# Fitting a minibinder to a plasmid stabilization protein

How can a small helical protein cover greasy side chains while satisfying the polar groups around them? This site on a plasmid stabilization system protein from Planctomycetaceae poses that problem, mixing aromatic and aliphatic residues with charged side chains and exposed loop backbone.

Target: MARIILTAAAKNDLATIWSYIANDNPTAADKLLAQIDATFDLIRKSSDIGFSVENISPGLRCKPVKRNYLIFYKVSDSDIYIVHVLHAARDYERLFPS

Starting binder, 80 residues: MSESFEELLERYIKRVERKLKNLSPEVRRIMKKNGLKDPEEVAAFYIIIKAAIKSGKVSEKTRKELEKLAKALKPIVEQD

All structures and outcomes here come from computational prediction, with no binding measured. Each design alters the current lead, initially the starting binder, and changes carry forward only when the lead is replaced. Changed positions always belong to the binder.

## Design 1

Problem: Binder A44, in helix 3, rests against target F51. How does A to G at position 44 alter binding?

Solution: It sharply erodes predicted binding, and no reliable pose emerges. Losing the methyl group probably removes packing against F51 and may loosen the helix.

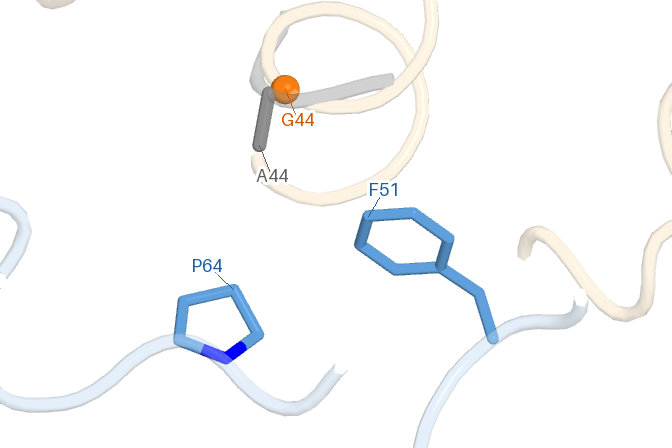
A to G at position 44 beside target F51 and P64, with the old side chain gray, the new orange and target residues blue. In every panel, a dashed line is a polar contact in that particular model; the description keeps to bonds found in a majority of the models.

## Design 2

Problem: In helix 3, binder E41 lies against target F51, and binder I49 grazes target I56. Would skipping the combination of E to I at position 41 and I to T at position 49 mean missing a better binder?

Solution: No, predicted binding declines steeply, and the binder cannot be placed confidently. Both replacements branch near the backbone, which helices disfavor, but their effects cannot be separated.

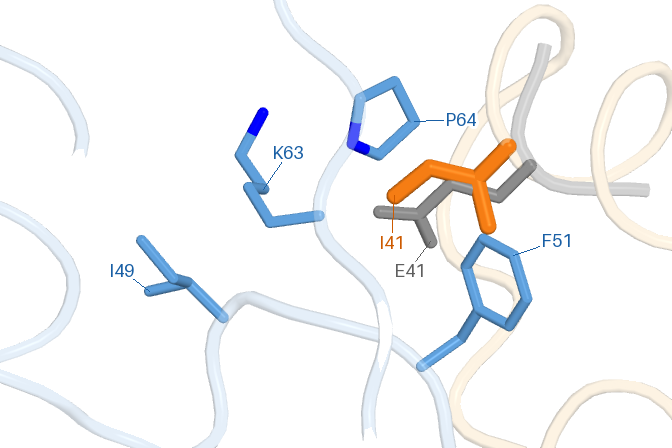
E to I at position 41, with target I49, F51, K63 and P64.

## Design 3

Problem: Binder I47, in helix 3, makes no consistent target contact. Is I to G at position 47 positive, negative or null for affinity?

Solution: Null, the prediction suggests. Glycine skims target Y92, while binder I48 gains packing with target V53 and Y92. This side chain seems dispensable here.

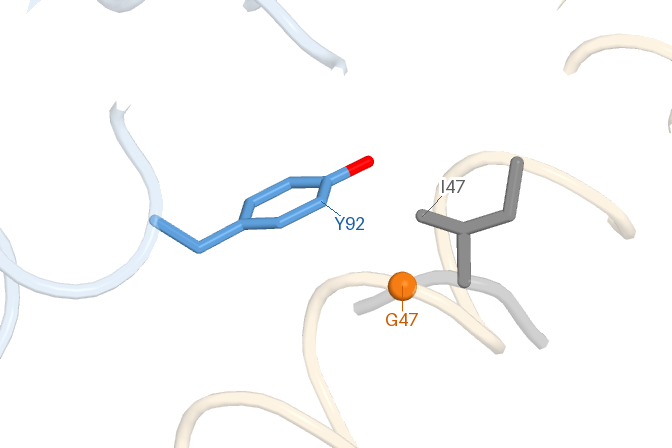
I to G at position 47, with target Y92.

## Design 4

Problem: Binder M31, in helix 2, and Q79, in the tail, have no lasting target contact. Do M to R at position 31 and Q to H at position 79 together improve or worsen binding?

Solution: They improve predicted binding, and this becomes the current lead. Neither new residue engages the target, although binder E40 now packs against target R67. The contacts do not clearly explain the gain, and neither change can be credited alone.

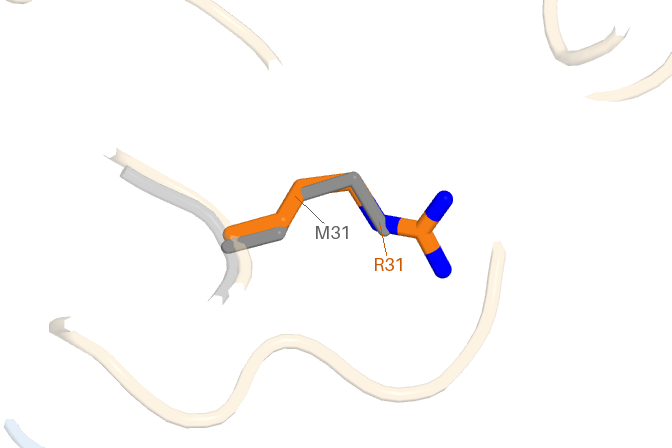
M to R at position 31, with no target residue near enough to draw.

## Design 5

Problem: Binder N34, in helix 2, hydrogen-bonds to target N55 and, through both side chain and backbone, to the backbone of target S52. How does N to Y at position 34 compare with the current lead?

Solution: It is predicted to bind far more weakly. Tyrosine leans on both residues but keeps only the backbone-to-backbone bond. Binder E65 and L69 lose target N55, and binder L66 loses target I56, despite a new salt bridge from binder E41 to target K63. The ring probably disrupts a close polar fit.

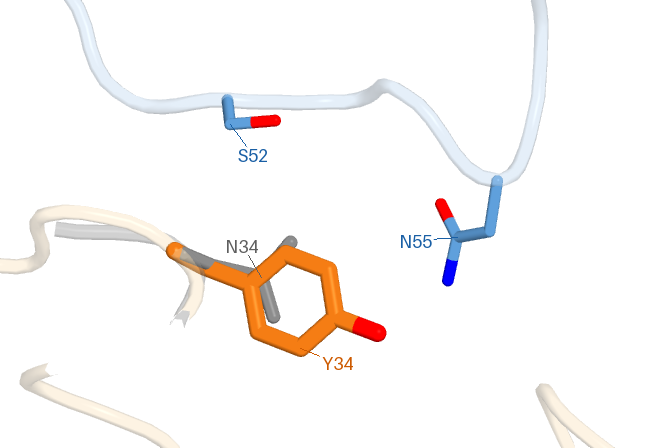
N to Y at position 34, with target S52 and N55.

## Design 6

Problem: Binder E41 sits against target F51. What does E to D at position 41 do to binding?

Solution: It leaves predicted binding about as is. Aspartate still meets F51, so the shorter acid apparently suffices. Elsewhere, binder E40 releases target R67, binder K37 switches backbone partners, and binder V58 gains target F96.

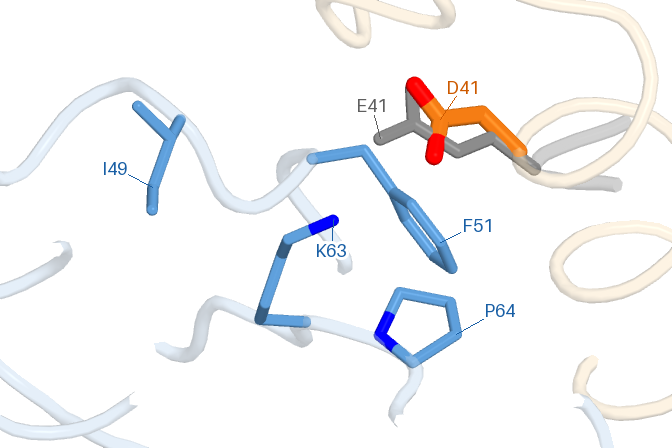
E to D at position 41, with target I49, F51, K63 and P64.

## Design 7

Problem: Binder I13, in helix 1, lies along target R67. Would passing over I to E at position 13 forfeit a better binder?

Solution: No, it is predicted to bind about the same. Glutamate forms a salt bridge with R67, but binder E10 loses its own and binder E40 disengages. The arginine seems merely to exchange partners.

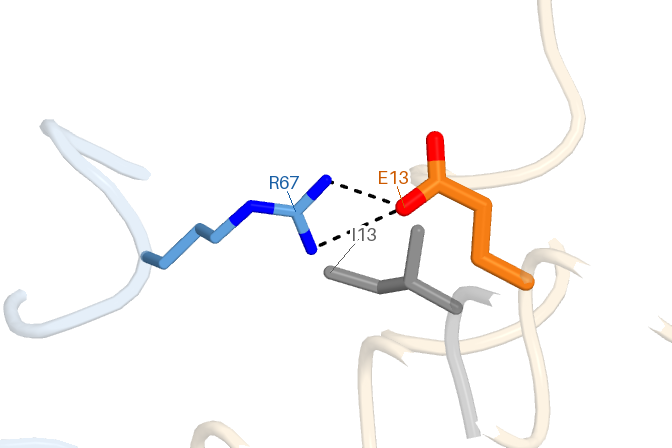
I to E at position 13, with target R67.

## Design 8

Problem: In helix 3, binder F45 covers target F51 and V53, and binder A51 meets target Y92. How would you rate F to L at position 45 plus A to D at position 51 for affinity?

Solution: Strongly negative in the prediction, with no dependable pose. Leucine may cover less greasy surface, and aspartate may put charge in a poorly hydrated spot. Either or both could be responsible.

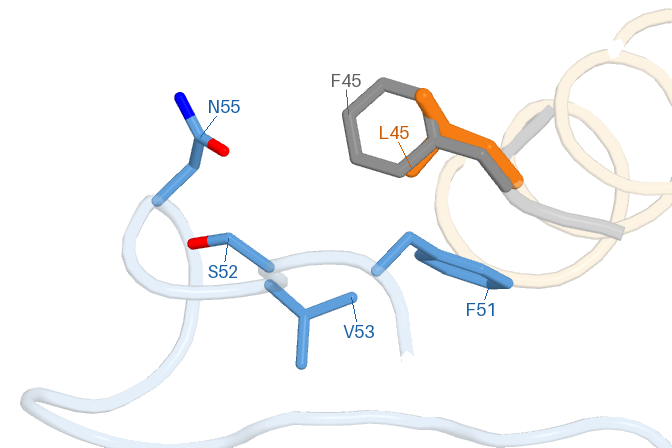
F to L at position 45, laid onto the earlier design's pose, with target F51, S52, V53 and N55.

## Design 9

Problem: Binder T62, in helix 4, brushes target N55. Does T to N at position 62 help or hurt binding?

Solution: It worsens predicted binding. Asparagine also only brushes N55, but binder N34 and E65 lose their hydrogen bonds to it. The new amide may unsettle that network.

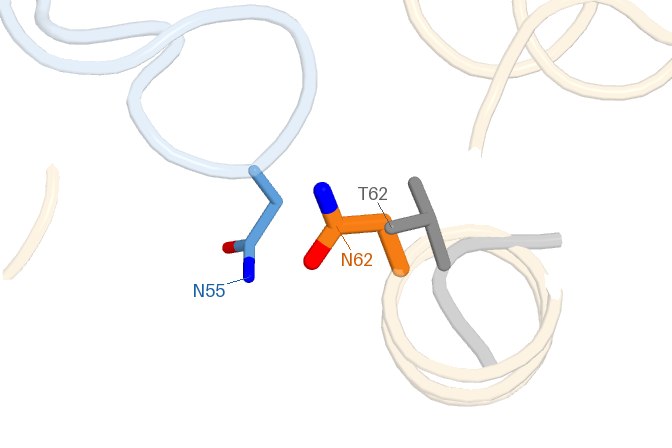
T to N at position 62, with target N55.

## Design 10

Problem: Binder E40, in helix 3, packs against target P64 and R67 and hydrogen-bonds to the R67 backbone. How does E to D at position 40 compare with the current lead?

Solution: It binds more weakly in the model. Aspartate scarcely reaches R67, and binder E65 loses its bond to target N55. Shorter reach may matter, but designs 6 and 7 tolerate losing the R67 contacts, so that explanation is incomplete.

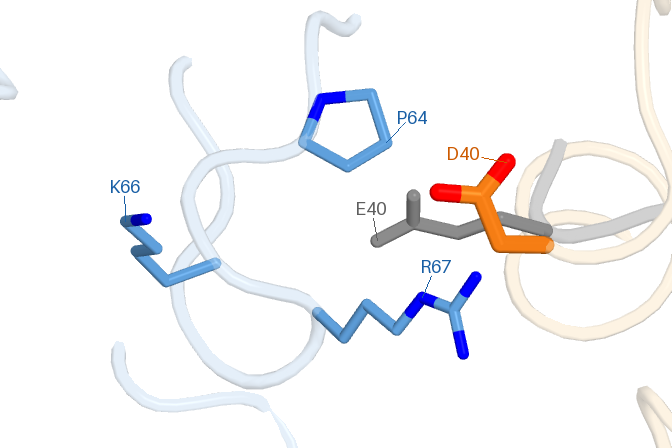
E to D at position 40, with target P64, K66 and R67.

## Design 11

Problem: Binder L69, in helix 4, rests on target N55. How does L to M at position 69 affect binding?

Solution: It erodes predicted binding. Methionine keeps the contact, but binder N34 and L66 lose theirs with N55, although binder K57 gains a bond to the target F96 backbone. Branched leucine may brace this region better than flexible methionine.

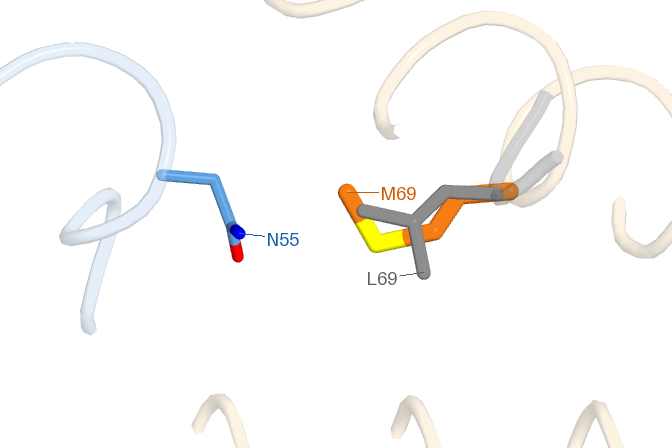
L to M at position 69, with target N55.

## Design 12

Problem: Binder A51 touches target Y92. Would leaving out A to Q at position 51 mean overlooking a better binder?

Solution: No, predicted binding is about level. Glutamine still packs against Y92, and the binder I48 backbone gains a hydrogen bond to it. There appears to be room for a longer neutral side chain.

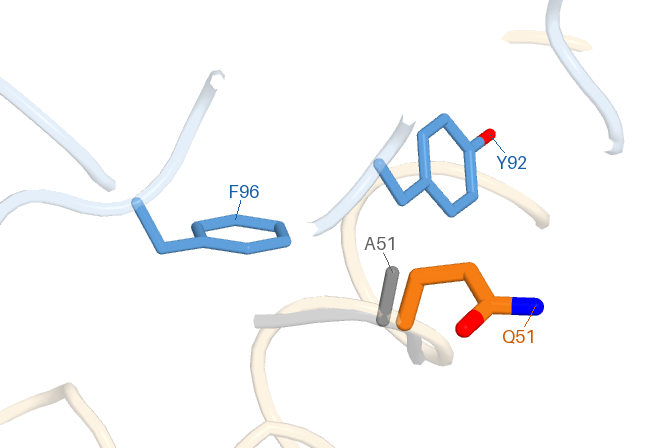
A to Q at position 51, with target Y92 and F96.

## Design 13

Problem: Binder F5, early in helix 1, lies against target A88 and A89. Is F to P at position 5 positive, negative or null for affinity?

Solution: Positive, by prediction, and this becomes the current lead. Proline packs against target A89 and R90, while binder E6 gains a hydrogen bond to target H87 and a salt bridge with R90. Proline suits helix starts, and its compact ring may let E6 approach.

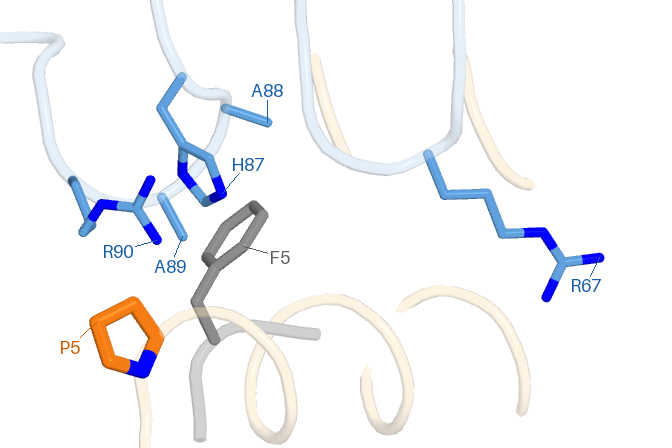
F to P at position 5, with target R67, H87, A88, A89 and R90.

## Design 14

Problem: Binder A44 contacts target F51. Does A to H at position 44 improve or worsen binding?

Solution: It improves predicted binding and becomes the current lead. Histidine packs against target F51, P64 and L70 and hydrogen-bonds to the target R67 backbone, while binder E40 and E41 give up P64. The ring seems to fill space that alanine leaves open while satisfying a polar edge.

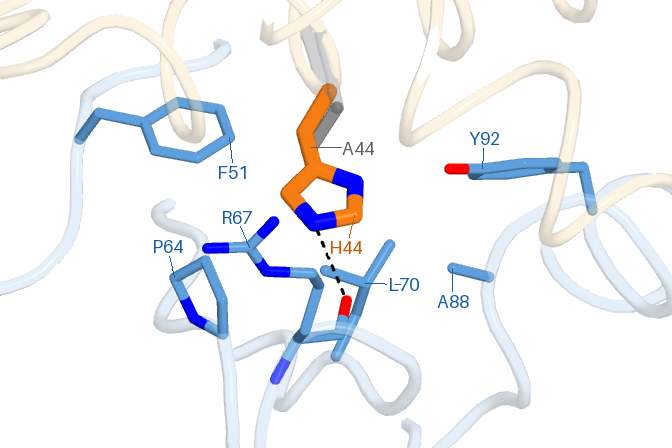
A to H at position 44, with target F51, P64, R67, L70, A88 and Y92.

## Design 15

Problem: Binder E6 hydrogen-bonds to target H87, and binder I48, in helix 3, nestles among target F51, L70, F72 and Y92. How does combining E to D at position 6 with I to T at position 48 compare with the current lead?

Solution: Predicted binding is weaker. Aspartate only grazes target N68 and H87. Threonine keeps F72 and hydrogen-bonds to Y92 but loses F51 and L70. Shorter reach and poorer hydrophobic filling are both plausible causes.

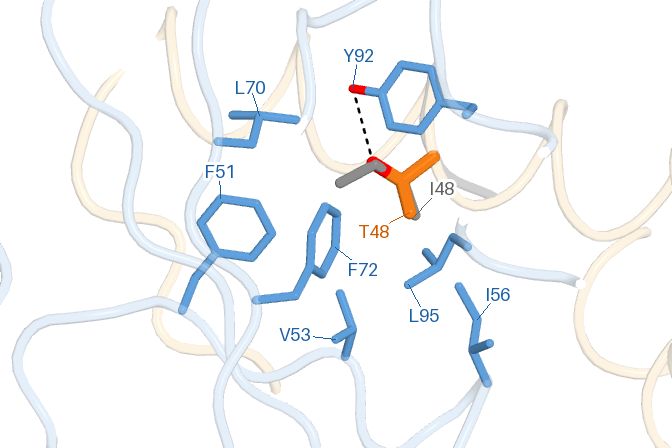
I to T at position 48, with target F51, V53, I56, L70, F72, Y92 and L95.

## Design 16

Problem: Binder H44 spans target F51, P64 and L70 and bonds to the target R67 backbone. What does H to N at position 44 do to binding?

Solution: It greatly erodes predicted binding. Asparagine keeps only L70 and bonds to target Y92 instead, while binder N34 loses its side-chain bonds to target S52 and N55. Polarity apparently cannot replace packing against F51.

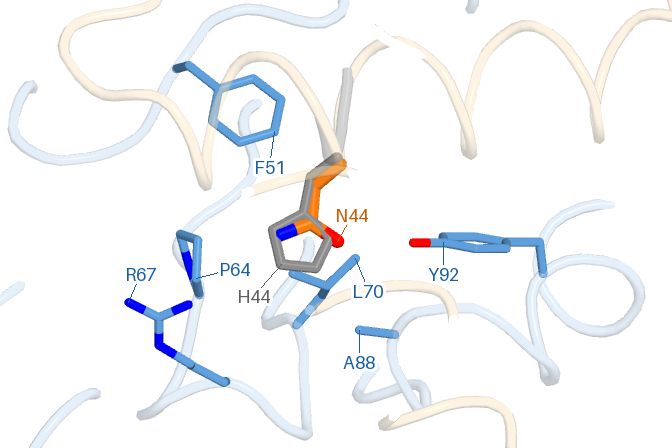
H to N at position 44, with target F51, P64, R67, L70, A88 and Y92.

## What this target wants

The best overall is design 14, carrying F to P at position 5, M to R at 31, A to H at 44 and Q to H at 79. Its modelled interface is confident, and it is predicted to bind far better than the start.

Final binder: MSESPEELLERYIKRVERKLKNLSPEVRRIRKKNGLKDPEEVAHFYIIIKAAIKSGKVSEKTRKELEKLAKALKPIVEHD

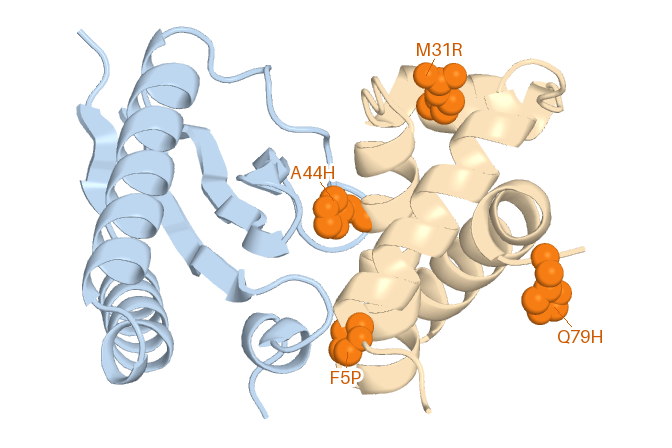
The final complex, with target pale blue, binder pale orange and side chains that differ from the start as orange spheres.

The predictions favor a helix 3 that covers the hydrophobic patch around target F51, with histidine's polar ring at binder position 44. Bulky nonpolar residues at 45 and 48 also look important, although each is changed only in a pair. In helix 1, they favor compact proline at 5, with glutamate at 6 reaching target H87.

Around target S52 and N55, they favor preserving binder N34's small amide, E65's hydrogen bond and L69's packing, since predicted binding falls whenever a hydrogen bond to N55 is lost. Binder positions 13, 41, 47 and 51 each tolerate a substitution without gain. The predictions argue against glycine or asparagine at 44, tyrosine at 34, a shorter acid at 40, asparagine at 62 and methionine at 69.